User: The target is the bacterial transcriptional repressor SdpR: MARSPTTADAFAAIAEPRRREILGILAGGIGEAAERDVTWIVEELGWPQPQVSKHLGVLRKVGLVSVVRKGRRRMYSLNGEELRPVYEWVKAYERYWDHQLKRIKDRAEQMERESSLKERSSHSGRT

The starting binder is this nanobody: QVQLQESGGGLVQAGGSLRLSCAASGTTFSDNESGWYRQAPGKEREFVATIDFDGLTFYADSVKGRFTISRDNAKNTVYLQMNSLKPEDTAVYYCAVQVFKNSPPPSYVDYWGQGTQVTVSS

In silico complex, binder last:
Amino acid sequence: MARSPTTADAFAAIAEPRRREILGILAGGIGEAAERDVTWIVEELGWPQPQVSKHLGVLRKVGLVSVVRKGRRRMYSLNGEELRPVYEWVKAYERYWDHQLKRIKDRAEQMERESSLKERSSHSGRT
Amino acid sequence: QVQLQESGGGLVQAGGSLRLSCAASGTTFSDNESGWYRQAPGKEREFVATIDFDGLTFYADSVKGRFTISRDNAKNTVYLQMNSLKPEDTAVYYCAVQVFKNSPPPSYVDYWGQGTQVTVSS
Repeated sequence: MARSPTTADAFAAIAEPRRREILGILAGGIGEAAERDVTWIVEELGWPQPQVSKHLGVLRKVGLVSVVRKGRRRMYSLNGEELRPVYEWVKAYERYWDHQLKRIKDRAEQMERESSLKERSSHSGRT
Repeated sequence: QVQLQESGGGLVQAGGSLRLSCAASGTTFSDNESGWYRQAPGKEREFVATIDFDGLTFYADSVKGRFTISRDNAKNTVYLQMNSLKPEDTAVYYCAVQVFKNSPPPSYVDYWGQGTQVTVSS
């Protein structure tokens, strides 16, 4: 099996938008369609073959894709589980987003209440 | 015009070593998949080893650990180092390159050398 990338390797690999596009089209395949050769990827994306090959090489070296030989073709597939370091890093911030959304909601509800009430305290009621 | 020229074949005792070379003109190995295939008398041509554009190598199970494929981009040459040779390695060895054609639809075209004889005596 391909080696697992570190968090730094995975982030560096997906920082490039074109590599994210390659991962995306590989992620859409199921069964035999989960494996694609370079000709299919070139046709699907409409990019020059040297560009596709360059990015596939980077993705393979960090372990985000695997390649197997079937006859005379090299078939690439996504190692989606190897994106777990990115997922875990982002997930650590999930509660921050939920907290911010709650603050936005509470503020909106407070503003609605204030617009319907007769009394408006100056902002001196807070620091 | 793509041309491939193999060299380095010959007669060797079992347990010995040989190094095959393949020089190309009309294409570059660094942009393409290239490698070695072999054909023993009365048998179909079989895969031995390939090296891909990014340097990734593949080997037939029968040669793993004994053969090593490599590429010298400056000389546009692919090599096959064959160690621990066995009589069953006796065959004509062919160099091949699979050239990508970017015409719609994208496809590959295979080019082959003339072959070099490897004979391993017991």

How does it sit?

Model: Every structure and effect here comes from computational prediction, with nothing measured in a lab. Numbering runs sequentially along each chain, not by an antibody scheme.

The binder's Glu33 and Asp52 form salt bridges with the target's Arg74, Asp54 with Arg60, and Asp110 with Arg72. CDR2's Leu56 and Phe58 cover the target strand around Val67, while CDR3's Phe100, Pro106 and Tyr108 gather around the target's helical Thr39. Framework residues also meet target Arg69 and Arg72.

User: What happens in the first round, with D54P, S107G and Y108V together?

Model: The modelled interaction gets much weaker, leaving no reliable placement. Originally, Asp54 pairs with the target's Arg60, Tyr108 rests on its Thr39, and Ser107 grazes that threonine. Lost charge, lost bulk or altered loop shape could each be responsible. The starting design remains the reference, meaning the best so far.

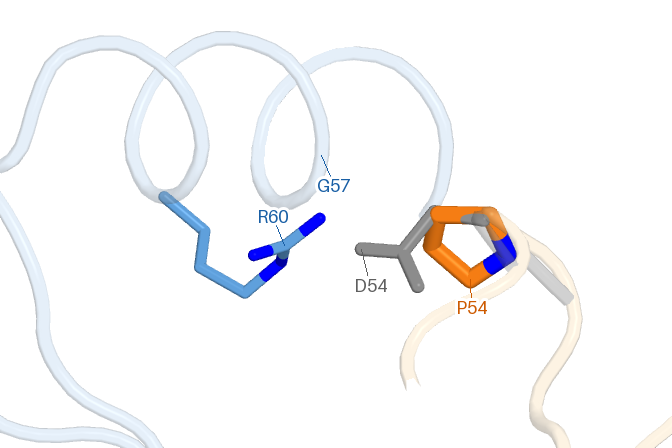
D54P overlaid on the earlier pose near target Gly57 and Arg60, with the old side chain gray, the new orange and the target blue. Dashes in these pictures mark polar contacts in a single prediction; the text counts only contacts that most of the models share.

User: What about F100I in CDR3?

Model: The modelled interaction gets stronger, so this becomes the reference. Phenylalanine lies against the target's Thr39, Val42 and Gln49; isoleucine trades Val42 for Val38. A compact, branched hydrophobe may fit this helical surface better, even though binder Trp112 loses contact with target Arg72.

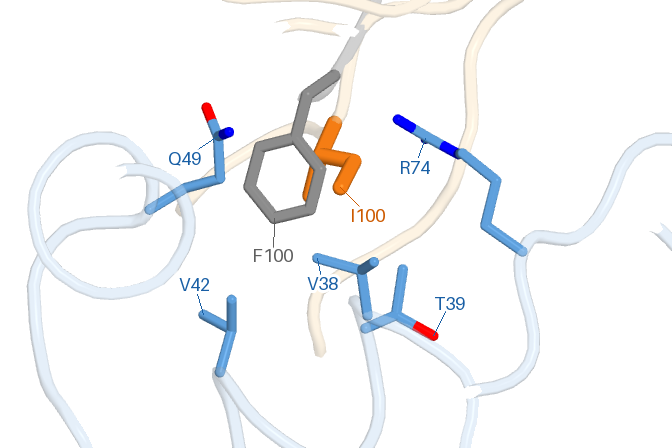
F100I beside target Val38, Thr39, Val42 and Gln49.

User: And P105D, further along that loop?

Model: It leaves the predicted interaction far weaker, with no dependable pose. Pro105 only brushes the target's Glu43. Aspartate may repel that acid, or the loop may need proline's rigidity.

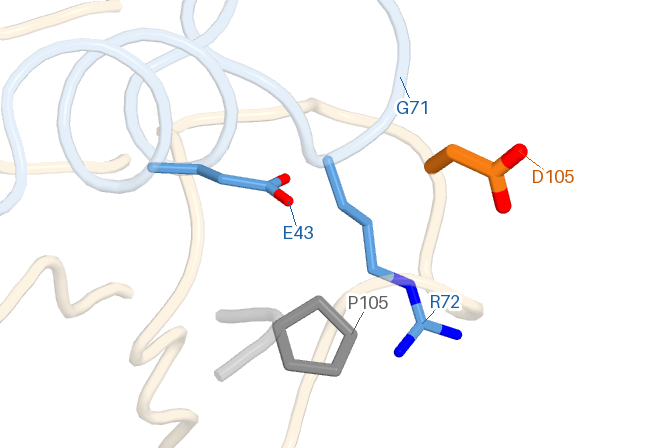
P105D overlaid on the earlier pose near target Glu43, Gly71 and Arg72.

User: What does L56G do in CDR2?

Model: The modelled interaction weakens sharply, and the binding position becomes uncertain. The binder's Leu56 nestles against target Arg60 and Val67. Glycine has no side chain to cover them and may also loosen the loop.

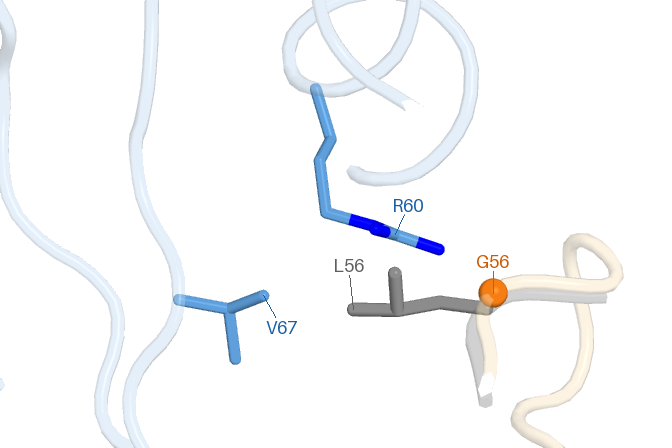
L56G beside target Arg60 and Val67.

User: How does D52S fare?

Model: Much weaker binding is predicted, without a trustworthy arrangement. Asp52 lies against the target's Arg74 and forms a salt bridge with it. Serine is polar but uncharged, so losing that pairing is a likely cause.

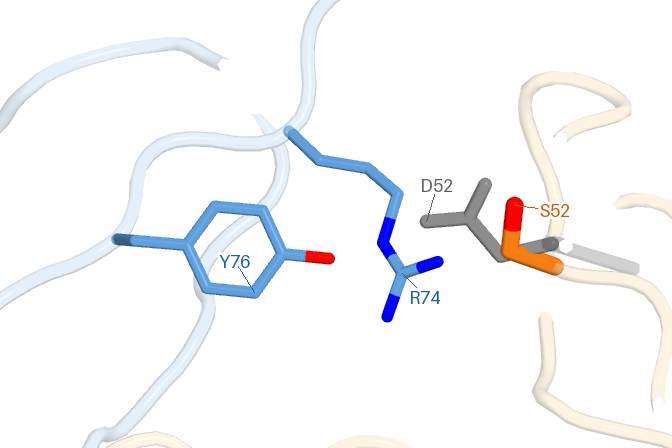
D52S beside target Arg74 and Tyr76.

User: And Y108I?

Model: The modelled interaction becomes far weaker, with no clear docking position. In the reference, Tyr108 spans the target's Thr39 and Arg73. Isoleucine probably lacks the reach and flat surface to do so.

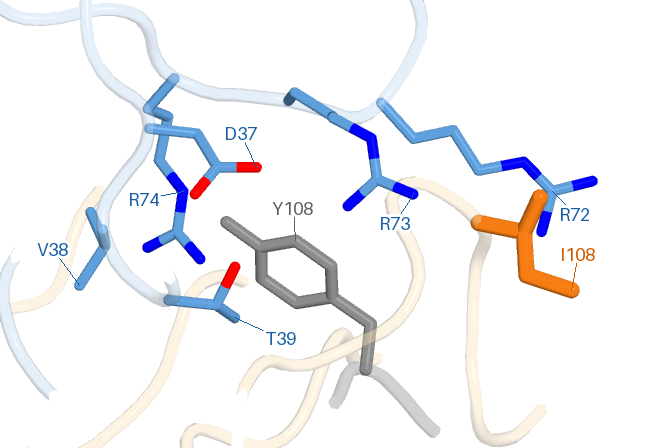
Y108I overlaid on the earlier pose near target Asp37, Thr39 and Arg73.

User: What comes of I100N?

Model: A much weaker modelled interaction, whose geometry is unresolved. Ile100 contacts the target's Val38, Thr39 and Gln49. Asparagine is similar in size but polar, suggesting that this spot needs the hydrophobic character isoleucine and phenylalanine share.

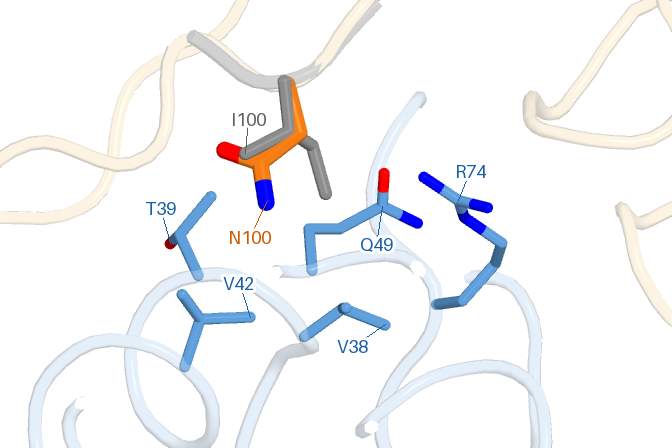
I100N overlaid on the earlier pose near target Val38, Thr39 and Gln49.

User: What about N102Q, also in CDR3?

Model: This mutation strengthens the modelled interaction and joins the reference. Asparagine hardly reaches the target's Gln49. Glutamine settles against target Val42, Pro48 and Gln49, and hydrogen-bonds to the backbone of Trp47 and Gln49. Its extra methylene seems to bring the amide within range.

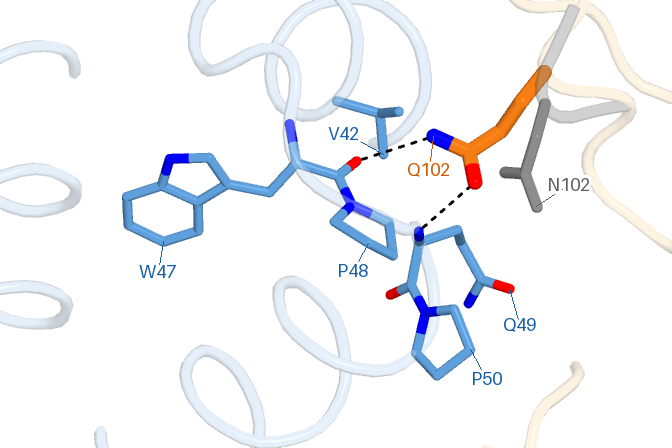
N102Q beside target Val42, Trp47, Pro48 and Gln49.

User: How does L56I compare?

Model: The predicted interaction is far weaker, and no convincing pose emerges. The binder's Leu56 now rests on target Arg60. Isoleucine is just as hydrophobic but branches nearer the backbone, so shape probably matters here.

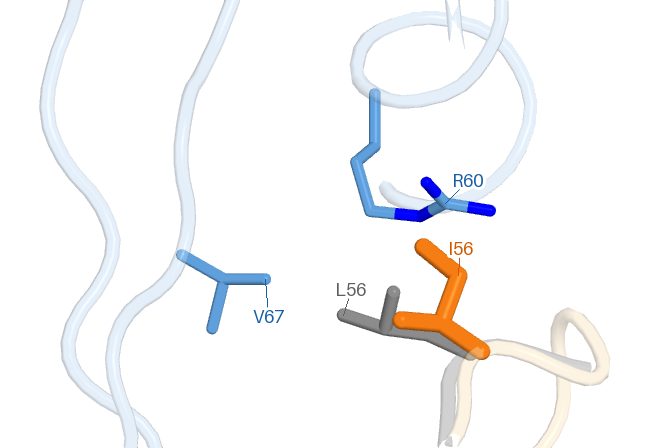
L56I overlaid on the earlier pose near target Arg60 and Val67.

User: And N32Y in CDR1?

Model: The modelled interaction gets weaker. Either side chain merely skims the target's Gln49. Elsewhere, binder Thr50 gains a hydrogen bond to target Arg74, and Phe58 gains contact with Val67 and Arg74, while Asp54 stops resting against Arg60. These shifts don't clearly explain the decline.

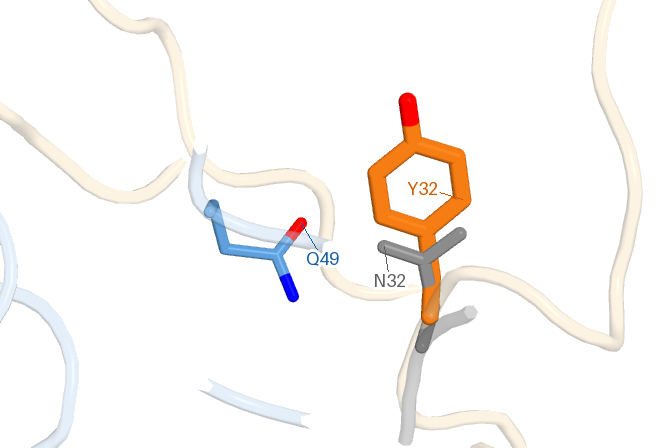
N32Y beside target Gln49.

User: What does D54K do?

Model: Predicted binding becomes much weaker, with the placement in doubt. Asp54 sits against the target's Gly57 and forms a salt bridge with Arg60. Lysine reverses the charge beside target Arg60 and Lys61, probably turning attraction into repulsion.

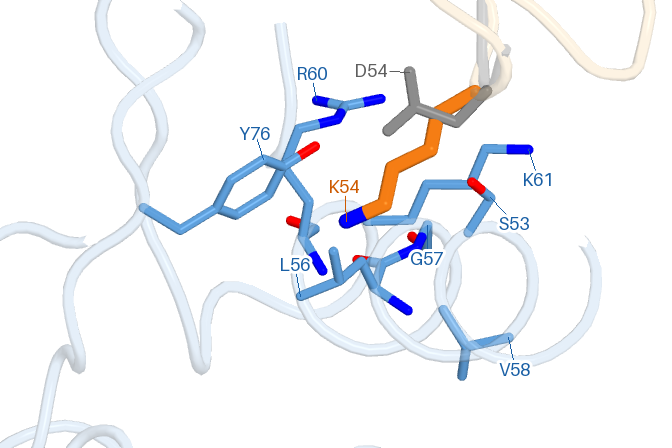
D54K overlaid on the earlier pose near target Gly57, Arg60 and Lys61.

User: And S107R?

Model: The modelled interaction weakens greatly, and no pose is well supported. Ser107's faint contact with target Thr39 explains little. Arginine might crowd the loop, or be unwelcome near such a positively charged surface.

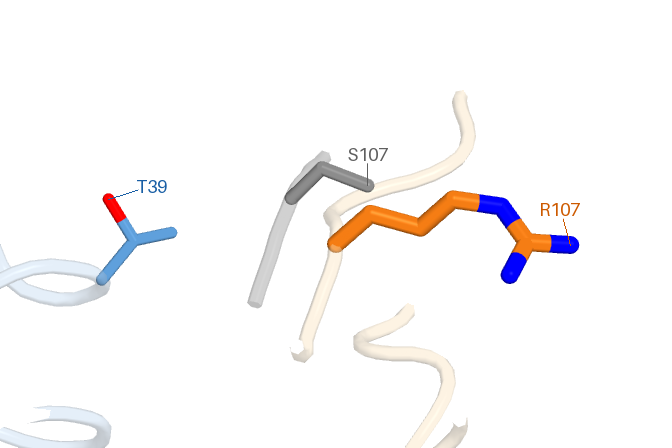
S107R overlaid on the earlier pose near target Thr39.

User: What about F58L, Q102R and P106A together?

Model: The result is a far weaker modelled interaction, with no credible placement. In the reference, Phe58 leans on the target's Arg69, Gln102 bonds to its Trp47 and Gln49 backbone, and Pro106 covers its Thr39, Val42 and Glu43. All three contact points change, so none can be singled out.

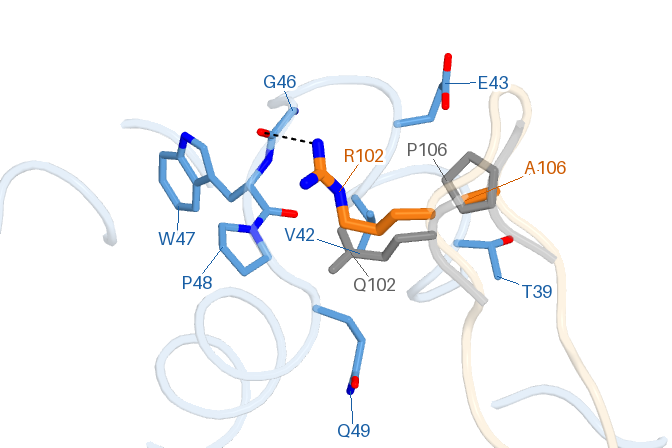
Q102R and P106A beside target Thr39, Val42, Glu43, Trp47 and Gln49.

User: And F53W, L56F and T57I, all in CDR2?

Model: Together they make the modelled interaction stronger, and all three enter the reference. Phe53 touches the target's Ser53 and Leu56; tryptophan instead contacts Val38 and Ser53, hydrogen-bonding to the Ser53 backbone. Binder Phe56 keeps leucine's contact with target Arg60, adds Val67, and hydrogen-bonds through its own backbone to Arg74. Ile57 just grazes target Arg74, where threonine had no lasting contact.

Binder Thr50 and Phe58 also gain contacts with target Arg74, and Phe58 with Val67. Meanwhile, binder Glu33 and Tyr37 lose their polar links to target Arg69, and Asp54 loses its packing against Arg60. The larger rings may fill the surface better, but no mutation can take individual credit.

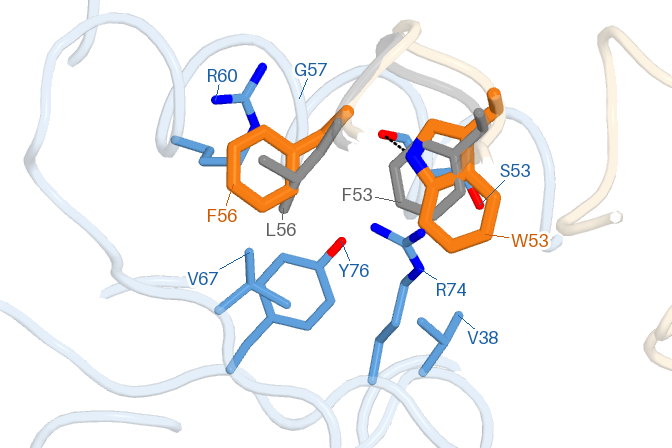
F53W and L56F beside target Val38, Ser53, Arg60, Val67 and Arg74.

User: How does D52G fare?

Model: It weakens the modelled interaction. Glycine retains only a trace of contact with the target's Arg74, losing aspartate's packing and salt bridge. As with serine, the missing charge is a plausible cause, although the milder drop here comes against a different reference.

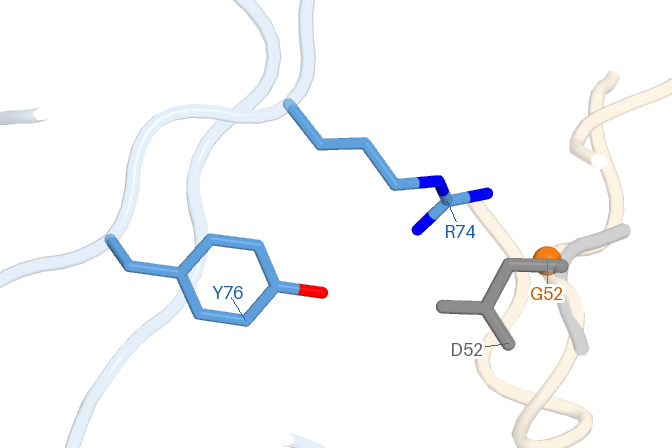
D52G beside target Arg74 and Tyr76.

User: What about Y108L?

Model: The modelled interaction gets much weaker. Tyr108 now lies against the target's Asp37, Thr39 and Arg73, hydrogen-bonding to Asp37 and the Val38 backbone. Leucine keeps only Thr39 and Arg73, suggesting that tyrosine's reach and hydroxyl matter.

Binder Phe56 also loses its bond to target Arg74, and Trp112 its contact with Arg72. New contacts from binder Tyr37 to target Arg69 and Gln102 to Gln49 apparently don't compensate.

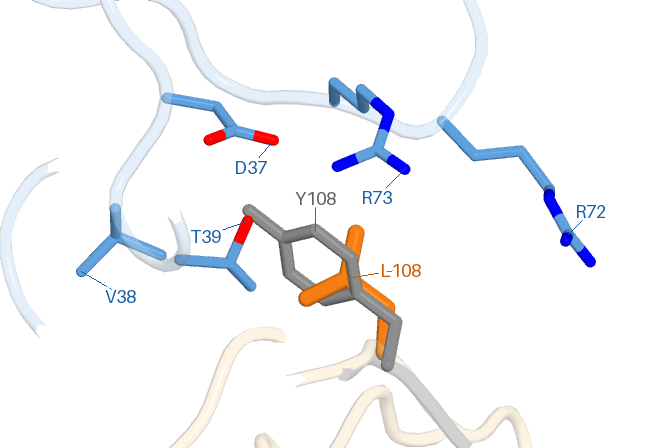
Y108L beside target Asp37, Val38, Thr39 and Arg73.

User: And F29I in CDR1?

Model: The modelled interaction is essentially unchanged, so the reference stays. Neither side chain consistently touches the target, and a hydrogen bond gained between binder Tyr37 and target Arg69 brings no evident benefit.

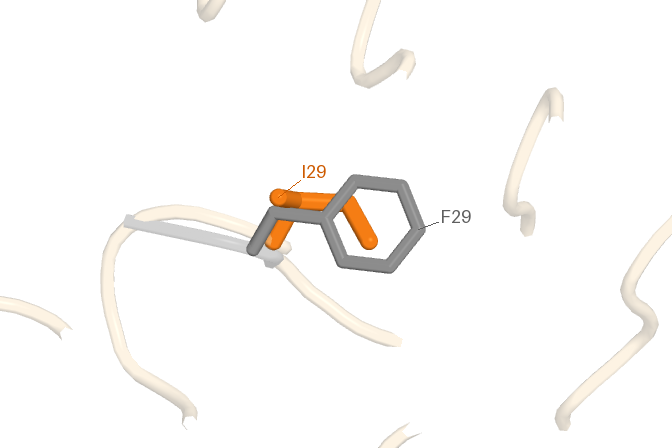
F29I, with no target residue close enough to be drawn.

User: Which design is best overall?

Model: The one carrying F53W, L56F, T57I, F100I and N102Q: QVQLQESGGGLVQAGGSLRLSCAASGTTFSDNESGWYRQAPGKEREFVATIDWDGFIFYADSVKGRFTISRDNAKNTVYLQMNSLKPEDTAVYYCAVQVIKQSPPPSYVDYWGQGTQVTVSS

Its modelled interaction is far stronger than the starting design's, though the predicted interface is only moderately certain.

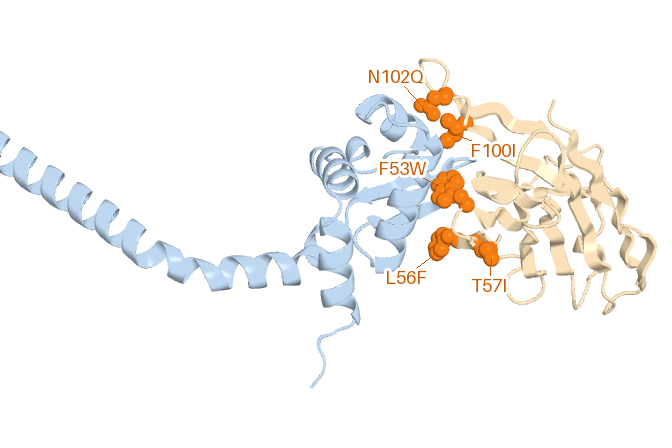
The final complex, with the target pale blue, the binder pale orange and the changed side chains as orange spheres.

User: What does this target want from a binder?

Model: The predictions favor acids facing its arginines, especially binder Asp52 at Arg74 and Asp54 at Arg60. Binder Glu33 and Asp110 also form salt bridges, though neither is varied.

In CDR3, they favor hydrophobic Ile100 against target Val38 and Thr39, Gln102 reaching the Trp47 and Gln49 backbone, and Tyr108 bonding to Asp37. In CDR2, Trp53, Phe56 and Ile57 are favored as a set, with Phe56 and neighboring Phe58 covering target Val67.

They argue against removing the charge at binder position 52 or reversing it at 54, and against glycine or isoleucine at 56, asparagine at 100, or aliphatic replacements for Tyr108. Even lightly contacting positions deserve care: tyrosine at 32, aspartate at 105 and arginine at 107 all weaken the predicted interaction.